# A nanobody interface with ribosomal protein bL21

## The starting interface

The starting design was a 126-residue nanobody (VHH) set against strands and loops of its target, the bacterial large ribosomal subunit protein bL21. All structures were computer models, and all effects on binding were predicted from them rather than measured.

Target sequence: MYAVIKTGGKQYVVEPGQVLKVEKLNLPEGSSVEFEALMVRDDNGVKVGEEAKGVKVKATVVRHGKGKKIIVFKYKAKKHYQRKYGHRQHFTELQINEIVS

Starting nanobody: EVQLVESGGGLVQPGGSLRLSCAASGRTSSINYEAWYRQAPGKGRELVAGIDREGIRVYADSVKGRFTISRDNAKNTLYLQMNSLRPEDTAVYYCAAITRPDADWKDLLKGDPDYWGQGTLVTVSS

Backbone model:
């Protein structure tokens, strides 16, 4: 059984028990969060659109963090130097608890 | 300008259910966050449940599993379904909205919305 949810403008395929990294949600660790399912698949088939309406995905905020370091190059040809800057994307880690109709 | 009007409060027995409604009017397309807060006698106002534009919902630990926030966009109406009510749920319940574009979940958690309704009283007693 799995569902598709949307958060931070992105879509994610989720299953009960999964730990998932999403765009940061400024909510305290331990917060109970609930998503609308865009699509649900189970043993009986696939529900989308209006058929998926009312299906919810329950999750808990586990932690917040910074993703993989992205090196940003800054180069000034006139001065012939190169600088590297670390940049990381902020994320929220969610525990997917259940998919409920 | 946004106006919020709550209804559906009343007296209910422990274990009972009640549904609150909050009709929104005015510039409702500018609403980014909506929430229910409550204020029990002698206590501060606390967040009960919130919802954002993406339909992401959050709940206070004390109501998790018993209360459900929802929104009917066609009617511009926010709901709070309250099940398994307890005497501790007795409070004035307020509807609230945030319209400012740089808002965040922290603004709801801090109790800093842009608009409030007048409140509706819920009493849970035998």
């Amino acid at each position: 059984m799995y569902a598709v949810i949307k958060t931070g403008g992105k879509q994610y395929v989720v299953e009960p028990g999964q730990v998932l990294k999403v765009e940061k949600l400024n909510l305290p660790e331990g917060s109970s969060v609930e998503f609308e399912a865009l699509m649900v698949r189970d043993d009986n088939g696939v529900k989308v659109g209006e058929e998926a309406k009312g299906v919810k995905v329950k999750a808990t905020v586990v932690r917040h963090g910074k993703g993989k370091k992205i090196i940003v190059f800054k180069y000034k040809a006139k001065k012939h130097y190169q600088r590297k800057y670390g940049h990381r994307q902020h994320f929220t880690e969610l525990q997917i608890n259940e998919i409920v109709s | 300008e946004v106006q919020l009007v709550e209804s559906g409060g009343g007296l209910v027995q422990p274990g009972g259910s009640l549904r609150l409604s909050c009709a929104a009017s005015g510039r409702t397309s500018s609403i980014n966050y909506e929430a229910w807060y409550r204020q029990a006698p002698g206590k501060g106002r606390e967040l009960v449940a919130g919802i954002d534009r993406e339909g992401i919902r959050v709940y206070a630990d004390s109501v998790k599993g018993r209360f459900t926030i929802s929104r009917d966009n066609a009617k511009n109406t926010l709901y709070l379904q309250m099940n398994s009510l307890r005497p501790e749920d007795t409070a004035v319940y307020y509807c609230a909205a945030i319209t400012r574009p740089d808002a965040d979940w922290k603004d709801l958690l801090k109790g800093d919305p842009d608009y409030w309704g007048q409140g509706t009283l819920v009493t849970v007693s035998s």

Numbering ran sequentially along each chain, with no antibody scheme. In CDR2, R57 and Y59 made backbone-to-backbone hydrogen bonds with target E34 and S32, respectively, while E54 reached the loop at target G8 and G9. Framework K64 also hydrogen-bonded to target S32. From CDR3, D104, W105, K106 and L109 lay along the loop formed by target N26, L27 and P28.

## CDR2 and the target's strands

The first mutant carried E54→K in CDR2, where the glutamate had rested on target T7 and hydrogen-bonded to the backbone of target G8 and G9. The predicted effect was strongly negative, and the starting design was retained. No reliable bound arrangement emerged. Lysine cannot accept hydrogen bonds from backbone amides as a carboxylate can, which probably cost the hold on this loop.

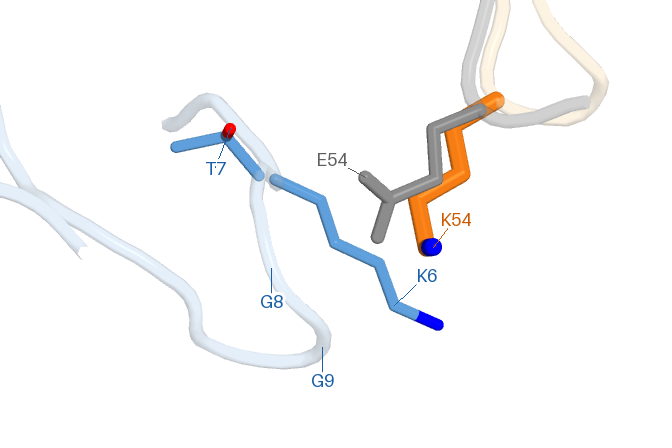
Binder E54→K laid onto the earlier pose near target K6, T7, G8 and G9, with the old side chain gray, the new one orange and target residues blue. Throughout, dashed lines are the polar contacts of just the one model drawn; the description keeps to bonds found in a majority of the models.

R57→D replaced an arginine that had paired with the backbone of target E34, lain against target E34 and E36, and formed a salt bridge with the latter. It was computed to be highly unfavorable and was dropped. The nanobody could not be placed with confidence, plausibly because an aspartate would be repelled by the two glutamates.

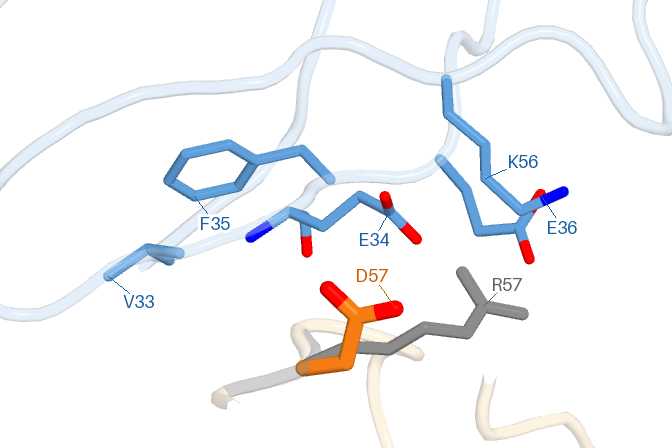
Binder R57→D laid onto the earlier pose, with target E34, F35, E36 and K56.

Y59→H in CDR2 was combined with D104→P in CDR3. The tyrosine had hydrogen-bonded to target S32 and E34, and the aspartate to target N26. The pair was expected to hurt greatly and was not kept. The binding mode became uncertain. Proline may have distorted CDR3, but its effect could not be separated from that of the histidine.

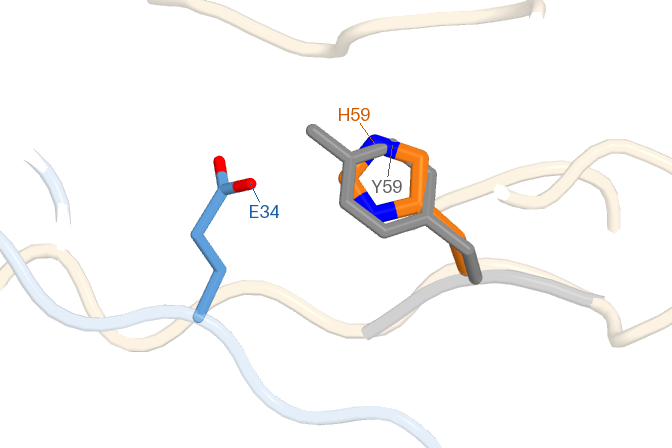
Binder Y59→H laid onto the earlier pose beside target E34.

G55→S added a side chain where a CDR2 glycine had only grazed target E34 and E36. The predicted effect was positive, and this mutant became the best design so far. The serine settled against target E36, suggesting that a small polar group could use the space beside the acidic strand.

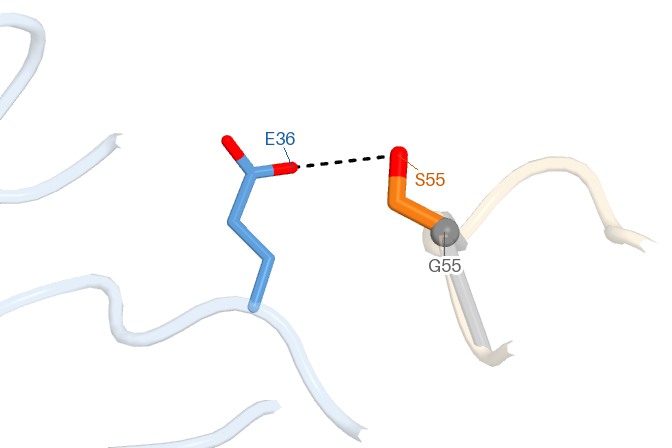
Binder G55→S beside target E36.

## The target's loops and the surface around L27

In CDR3, W105→L replaced a tryptophan that had leaned on target L27. Relative to the S55 design, it was computed to be very unfavorable and was discarded. No dependable pose was found. Leucine is also hydrophobic, so the size or flat shape of the indole probably mattered.

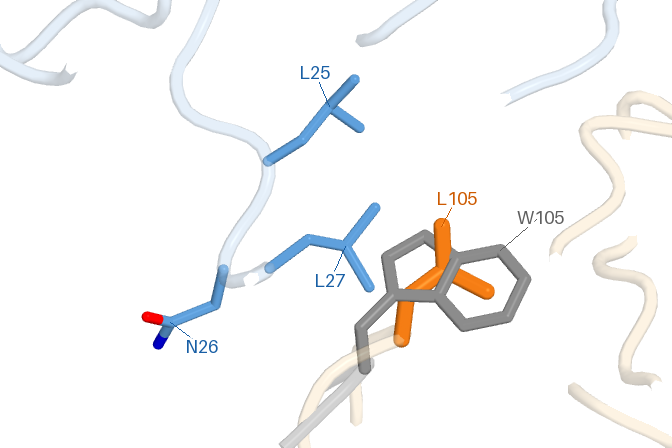
Binder W105→L laid onto the earlier pose, with target L25, N26 and L27.

E54→D shortened the acidic side chain that had touched target T7 and the backbone of target G8 and G9. This replacement was expected to hurt, so glutamate stayed. The aspartate made no lasting contact with the target. Charge alone appeared insufficient, and the extra methylene of glutamate probably supplied the reach to the loop.

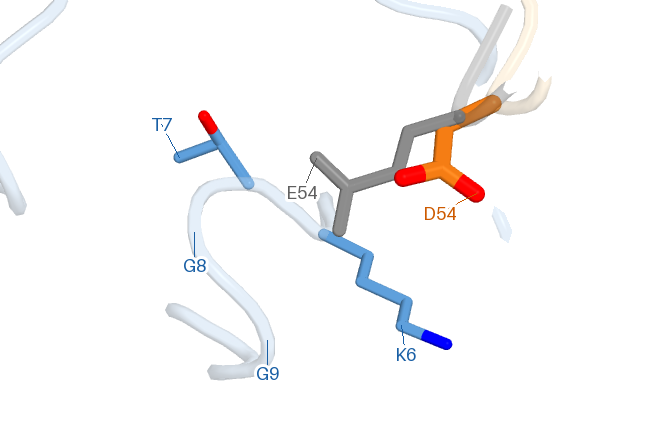
Binder E54→D with target K6, T7, G8 and G9.

V58→W and L109→F enlarged two binder residues that had both touched target L27, with L109 also meeting target P28. The predicted effect was about neutral, and neither was adopted. Both aromatics kept those contacts, and W58 added a hydrogen bond to target S31. Binder Y59 regained its backbone pairing with target S32, absent in the S55 design, and W105 met target N26. The added contacts did not explain the unchanged outcome.

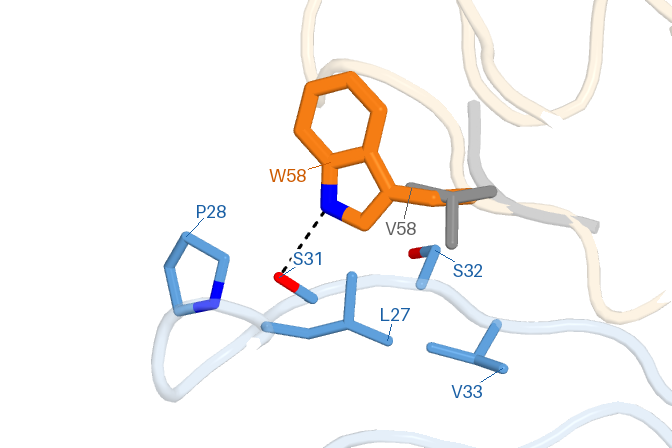
Binder V58→W with target L27, P28, S31, S32 and V33.

The next mutant joined E54→A, at the contact with target T7, G8 and G9, to V58→N, at the contact with target L27. It was computed to be unfavorable and was set aside. The alanine had no stable partner, whereas the asparagine stayed on target L27 and hydrogen-bonded to the backbone of target S32. Given the earlier replacements at 54, loss of the glutamate was the likelier cause, though it was not isolated here.

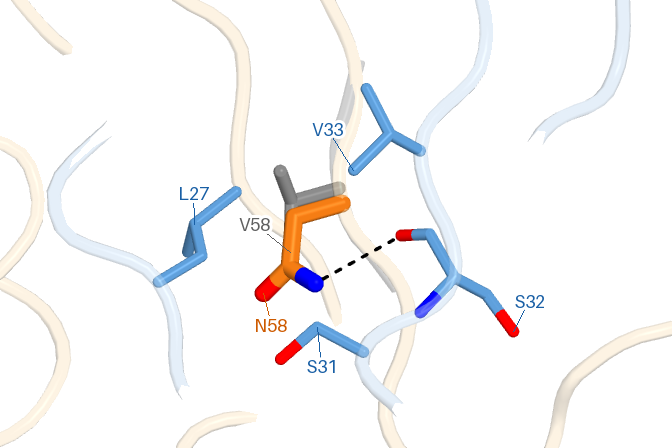
Binder V58→N with target L27, S31, S32 and V33.

## Contacts with target E34 and F35

Y59→N removed a ring that had lain against target E34 in the best design so far. Predicted binding was essentially unchanged, and tyrosine was retained. The asparagine only brushed target S32, and binder R57 lost its packing against target E34. The ring therefore seemed to contribute little in this background.

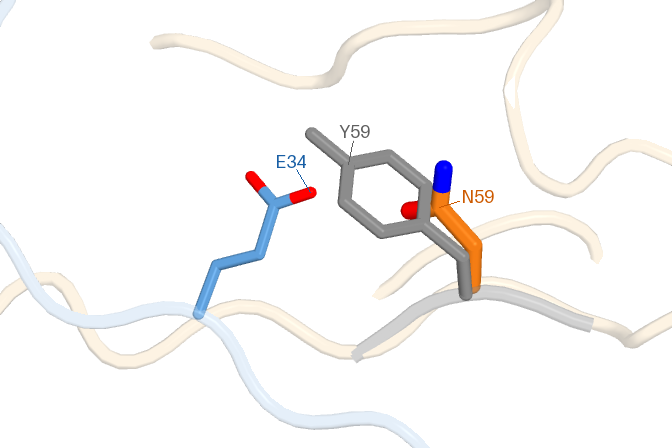
Binder Y59→N beside target E34.

D52→N and I56→T were made together in CDR2. The aspartate had no persistent target contact, while the isoleucine had touched target T7 and F35. The pair was expected to help, and both joined S55 in the best design so far. N52 still lacked a steady partner, T56 kept only target F35, and binder R57 no longer packed against target E34. These contacts did not account for the gain. Removing a negative charge near an acidic surface may have contributed, but neither replacement was tested alone.

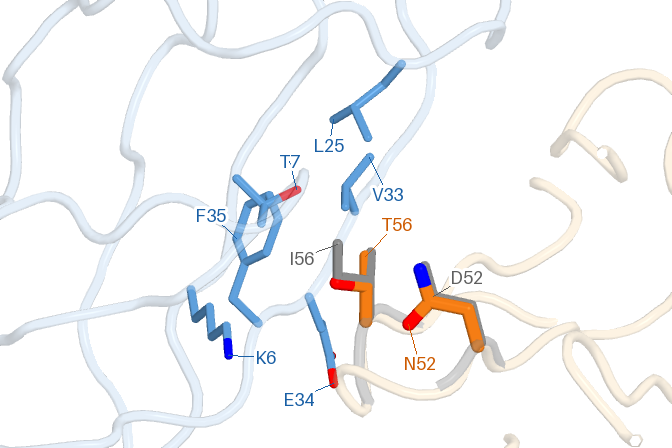
Binder I56→T and D52→N with target K6, T7, L25, V33, E34 and F35.

## The surface shared by CDR2 and CDR3

E54→D was then paired with W105→F. In this background the glutamate had touched target K6 and T7 and bonded to target G8 and G9, while the tryptophan had covered target L25 and L27. The predicted effect was strongly negative, and the pair was rejected. D54 kept only target K6, although F105 still met both leucines. Binder K106 gained a backbone hydrogen bond with target N26, and Y59 left target E34. The lost bonds to the glycine loop probably explained part of the decline.

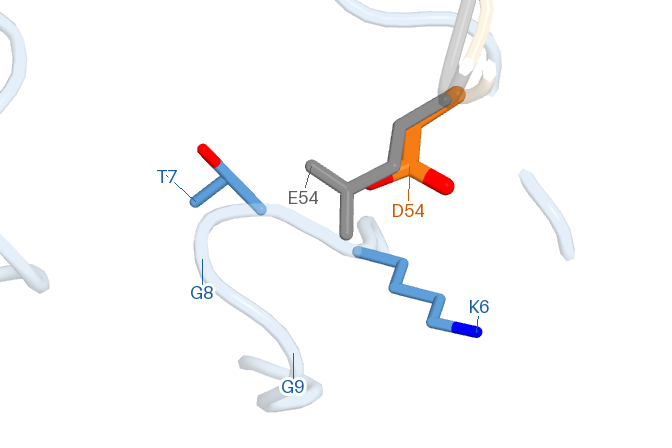
Binder E54→D near target K6, T7, G8 and G9.

Another mutant combined S55→D with R57→K. The serine had touched and hydrogen-bonded to target E36, and the arginine had paired with the backbone of target E34 while lying near the positive target K56. This combination was expected to hurt severely and was not carried forward. K57 kept the same relationships, but D55 put a negative charge beside target E36. Binder E54 also lost contact with target K6, and Y59 with target E34. Repulsion at 55 was a plausible cause, although the lysine may have shared in it.

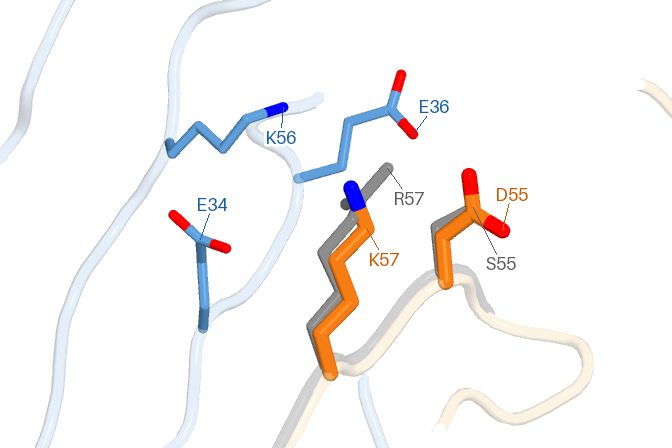
Binder R57→K and S55→D with target E34, E36 and K56.

W105→F was also made alone, at the contact with target L25 and L27. It was computed to be unfavorable, so tryptophan remained. Phenylalanine touched both leucines, and binder K106 gained a backbone bond to target N26, so the contacts offered no clear explanation. Taken with the leucine mutant, the result suggested that the broader indole covered this patch more fully.

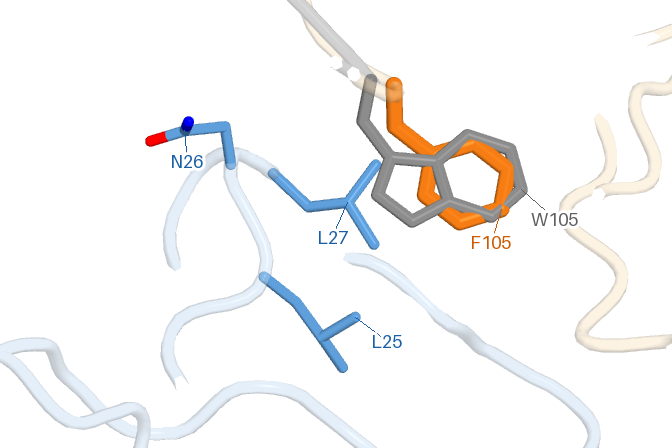
Binder W105→F with target L25, N26 and L27.

Binder T56→K and L109→I altered a threonine resting on target F35 and a leucine lying against target L27 and P28. A large negative effect was predicted, and both were dropped. The model gave no trustworthy placement. A long, charged side chain may have fitted poorly beside target F35, or the branching of isoleucine may have disturbed CDR3, and this mutant could not distinguish the two.

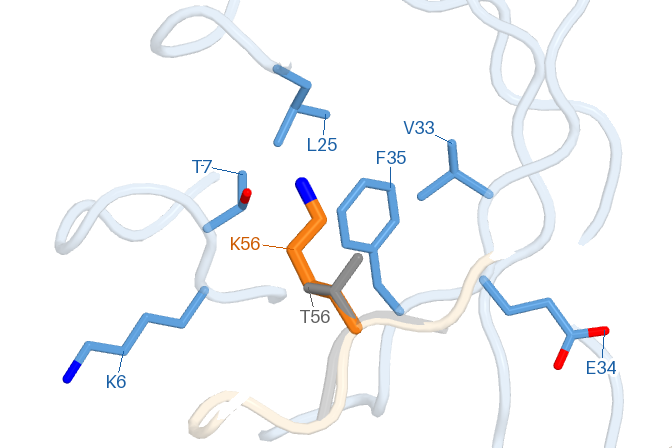
Binder T56→K laid onto the earlier pose, with target K6, T7, L25, V33, E34 and F35.

R57→K, at the backbone pairing with target E34, was next combined with L109→Y, at the contact with target L27 and P28. The mutant was expected to hurt binding, leaving the best design so far unchanged. K57 kept the pairing and lay against target E34, while Y109 held target P28 but lost L27. Binder Y59 gained a hydrogen bond to target E34, and K106 a backbone bond to target N26. The lost hydrophobic contact may have outweighed these additions, though a cost from the lysine remained possible.

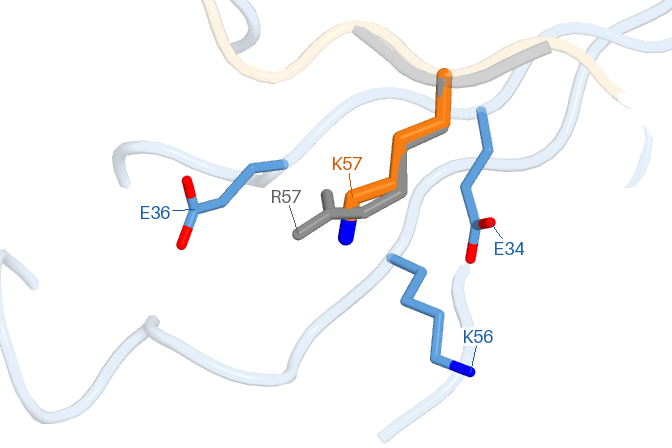
Binder R57→K with target E34, E36 and K56.

A103→G and K106→G removed two CDR3 side chains. The alanine had made no consistent target contact, and the lysine had rested against target N26. The pair was computed to be favorable, and both were kept. G103 still had no steady partner, while G106 formed a backbone-to-backbone hydrogen bond with target N26. Glycine may have let the loop settle more easily. That bond had also appeared in unfavorable mutants, however, and neither glycine was examined separately.

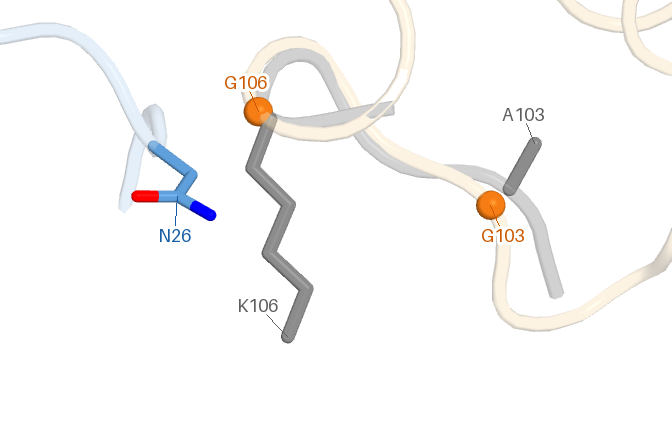
Binder K106→G and A103→G with target N26.

## The whole interface

The best design overall carried D52→N, G55→S, I56→T, A103→G and K106→G. Its predicted binding was far more favorable than that of the starting design, and its interface was modelled with confidence.

Final nanobody: EVQLVESGGGLVQPGGSLRLSCAASGRTSSINYEAWYRQAPGKGRELVAGINRESTRVYADSVKGRFTISRDNAKNTLYLQMNSLRPEDTAVYYCAAITRPDGDWGDLLKGDPDYWGQGTLVTVSS

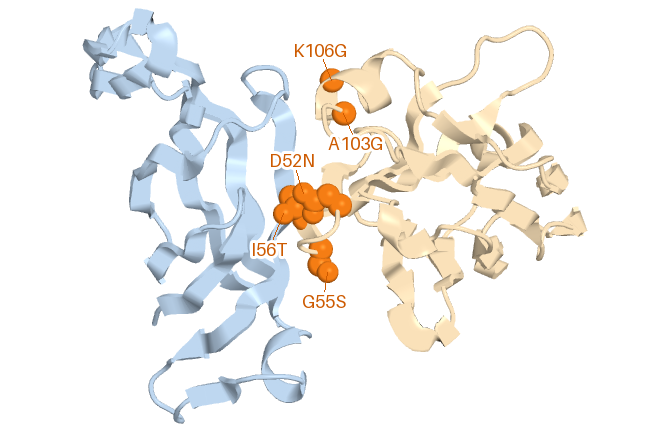
The whole final complex, with the target pale blue, the binder pale orange and the side chains that differ from the start as orange spheres.

In CDR2, the predictions favored a glutamate at binder position 54, long enough to reach the backbone of target G8 and G9. They favored a small, neutral serine at 55 beside target E36, and threonine at 56 against target F35 in company with asparagine at 52. Arginine was preferred at 57, whose backbone paired with target E34, although lysine was tried only in double mutants. Positions 58 and 59 seemed more tolerant, accepting tryptophan (with F109) and asparagine, respectively, without predicted gain.

In CDR3, the predictions favored tryptophan at 105 over target L25 and L27, and a nonpolar side chain at 109 spanning target L27 and P28. Target N26 was best served by hydrogen bonds from binder D104 and the backbone of 106, in a loop with glycines at both 103 and 106. The changes to avoid, by the same predictions, were shortening E54 or reversing its charge, shrinking W105, and placing an acidic residue at 57, or probably at 55, against the target's glutamates.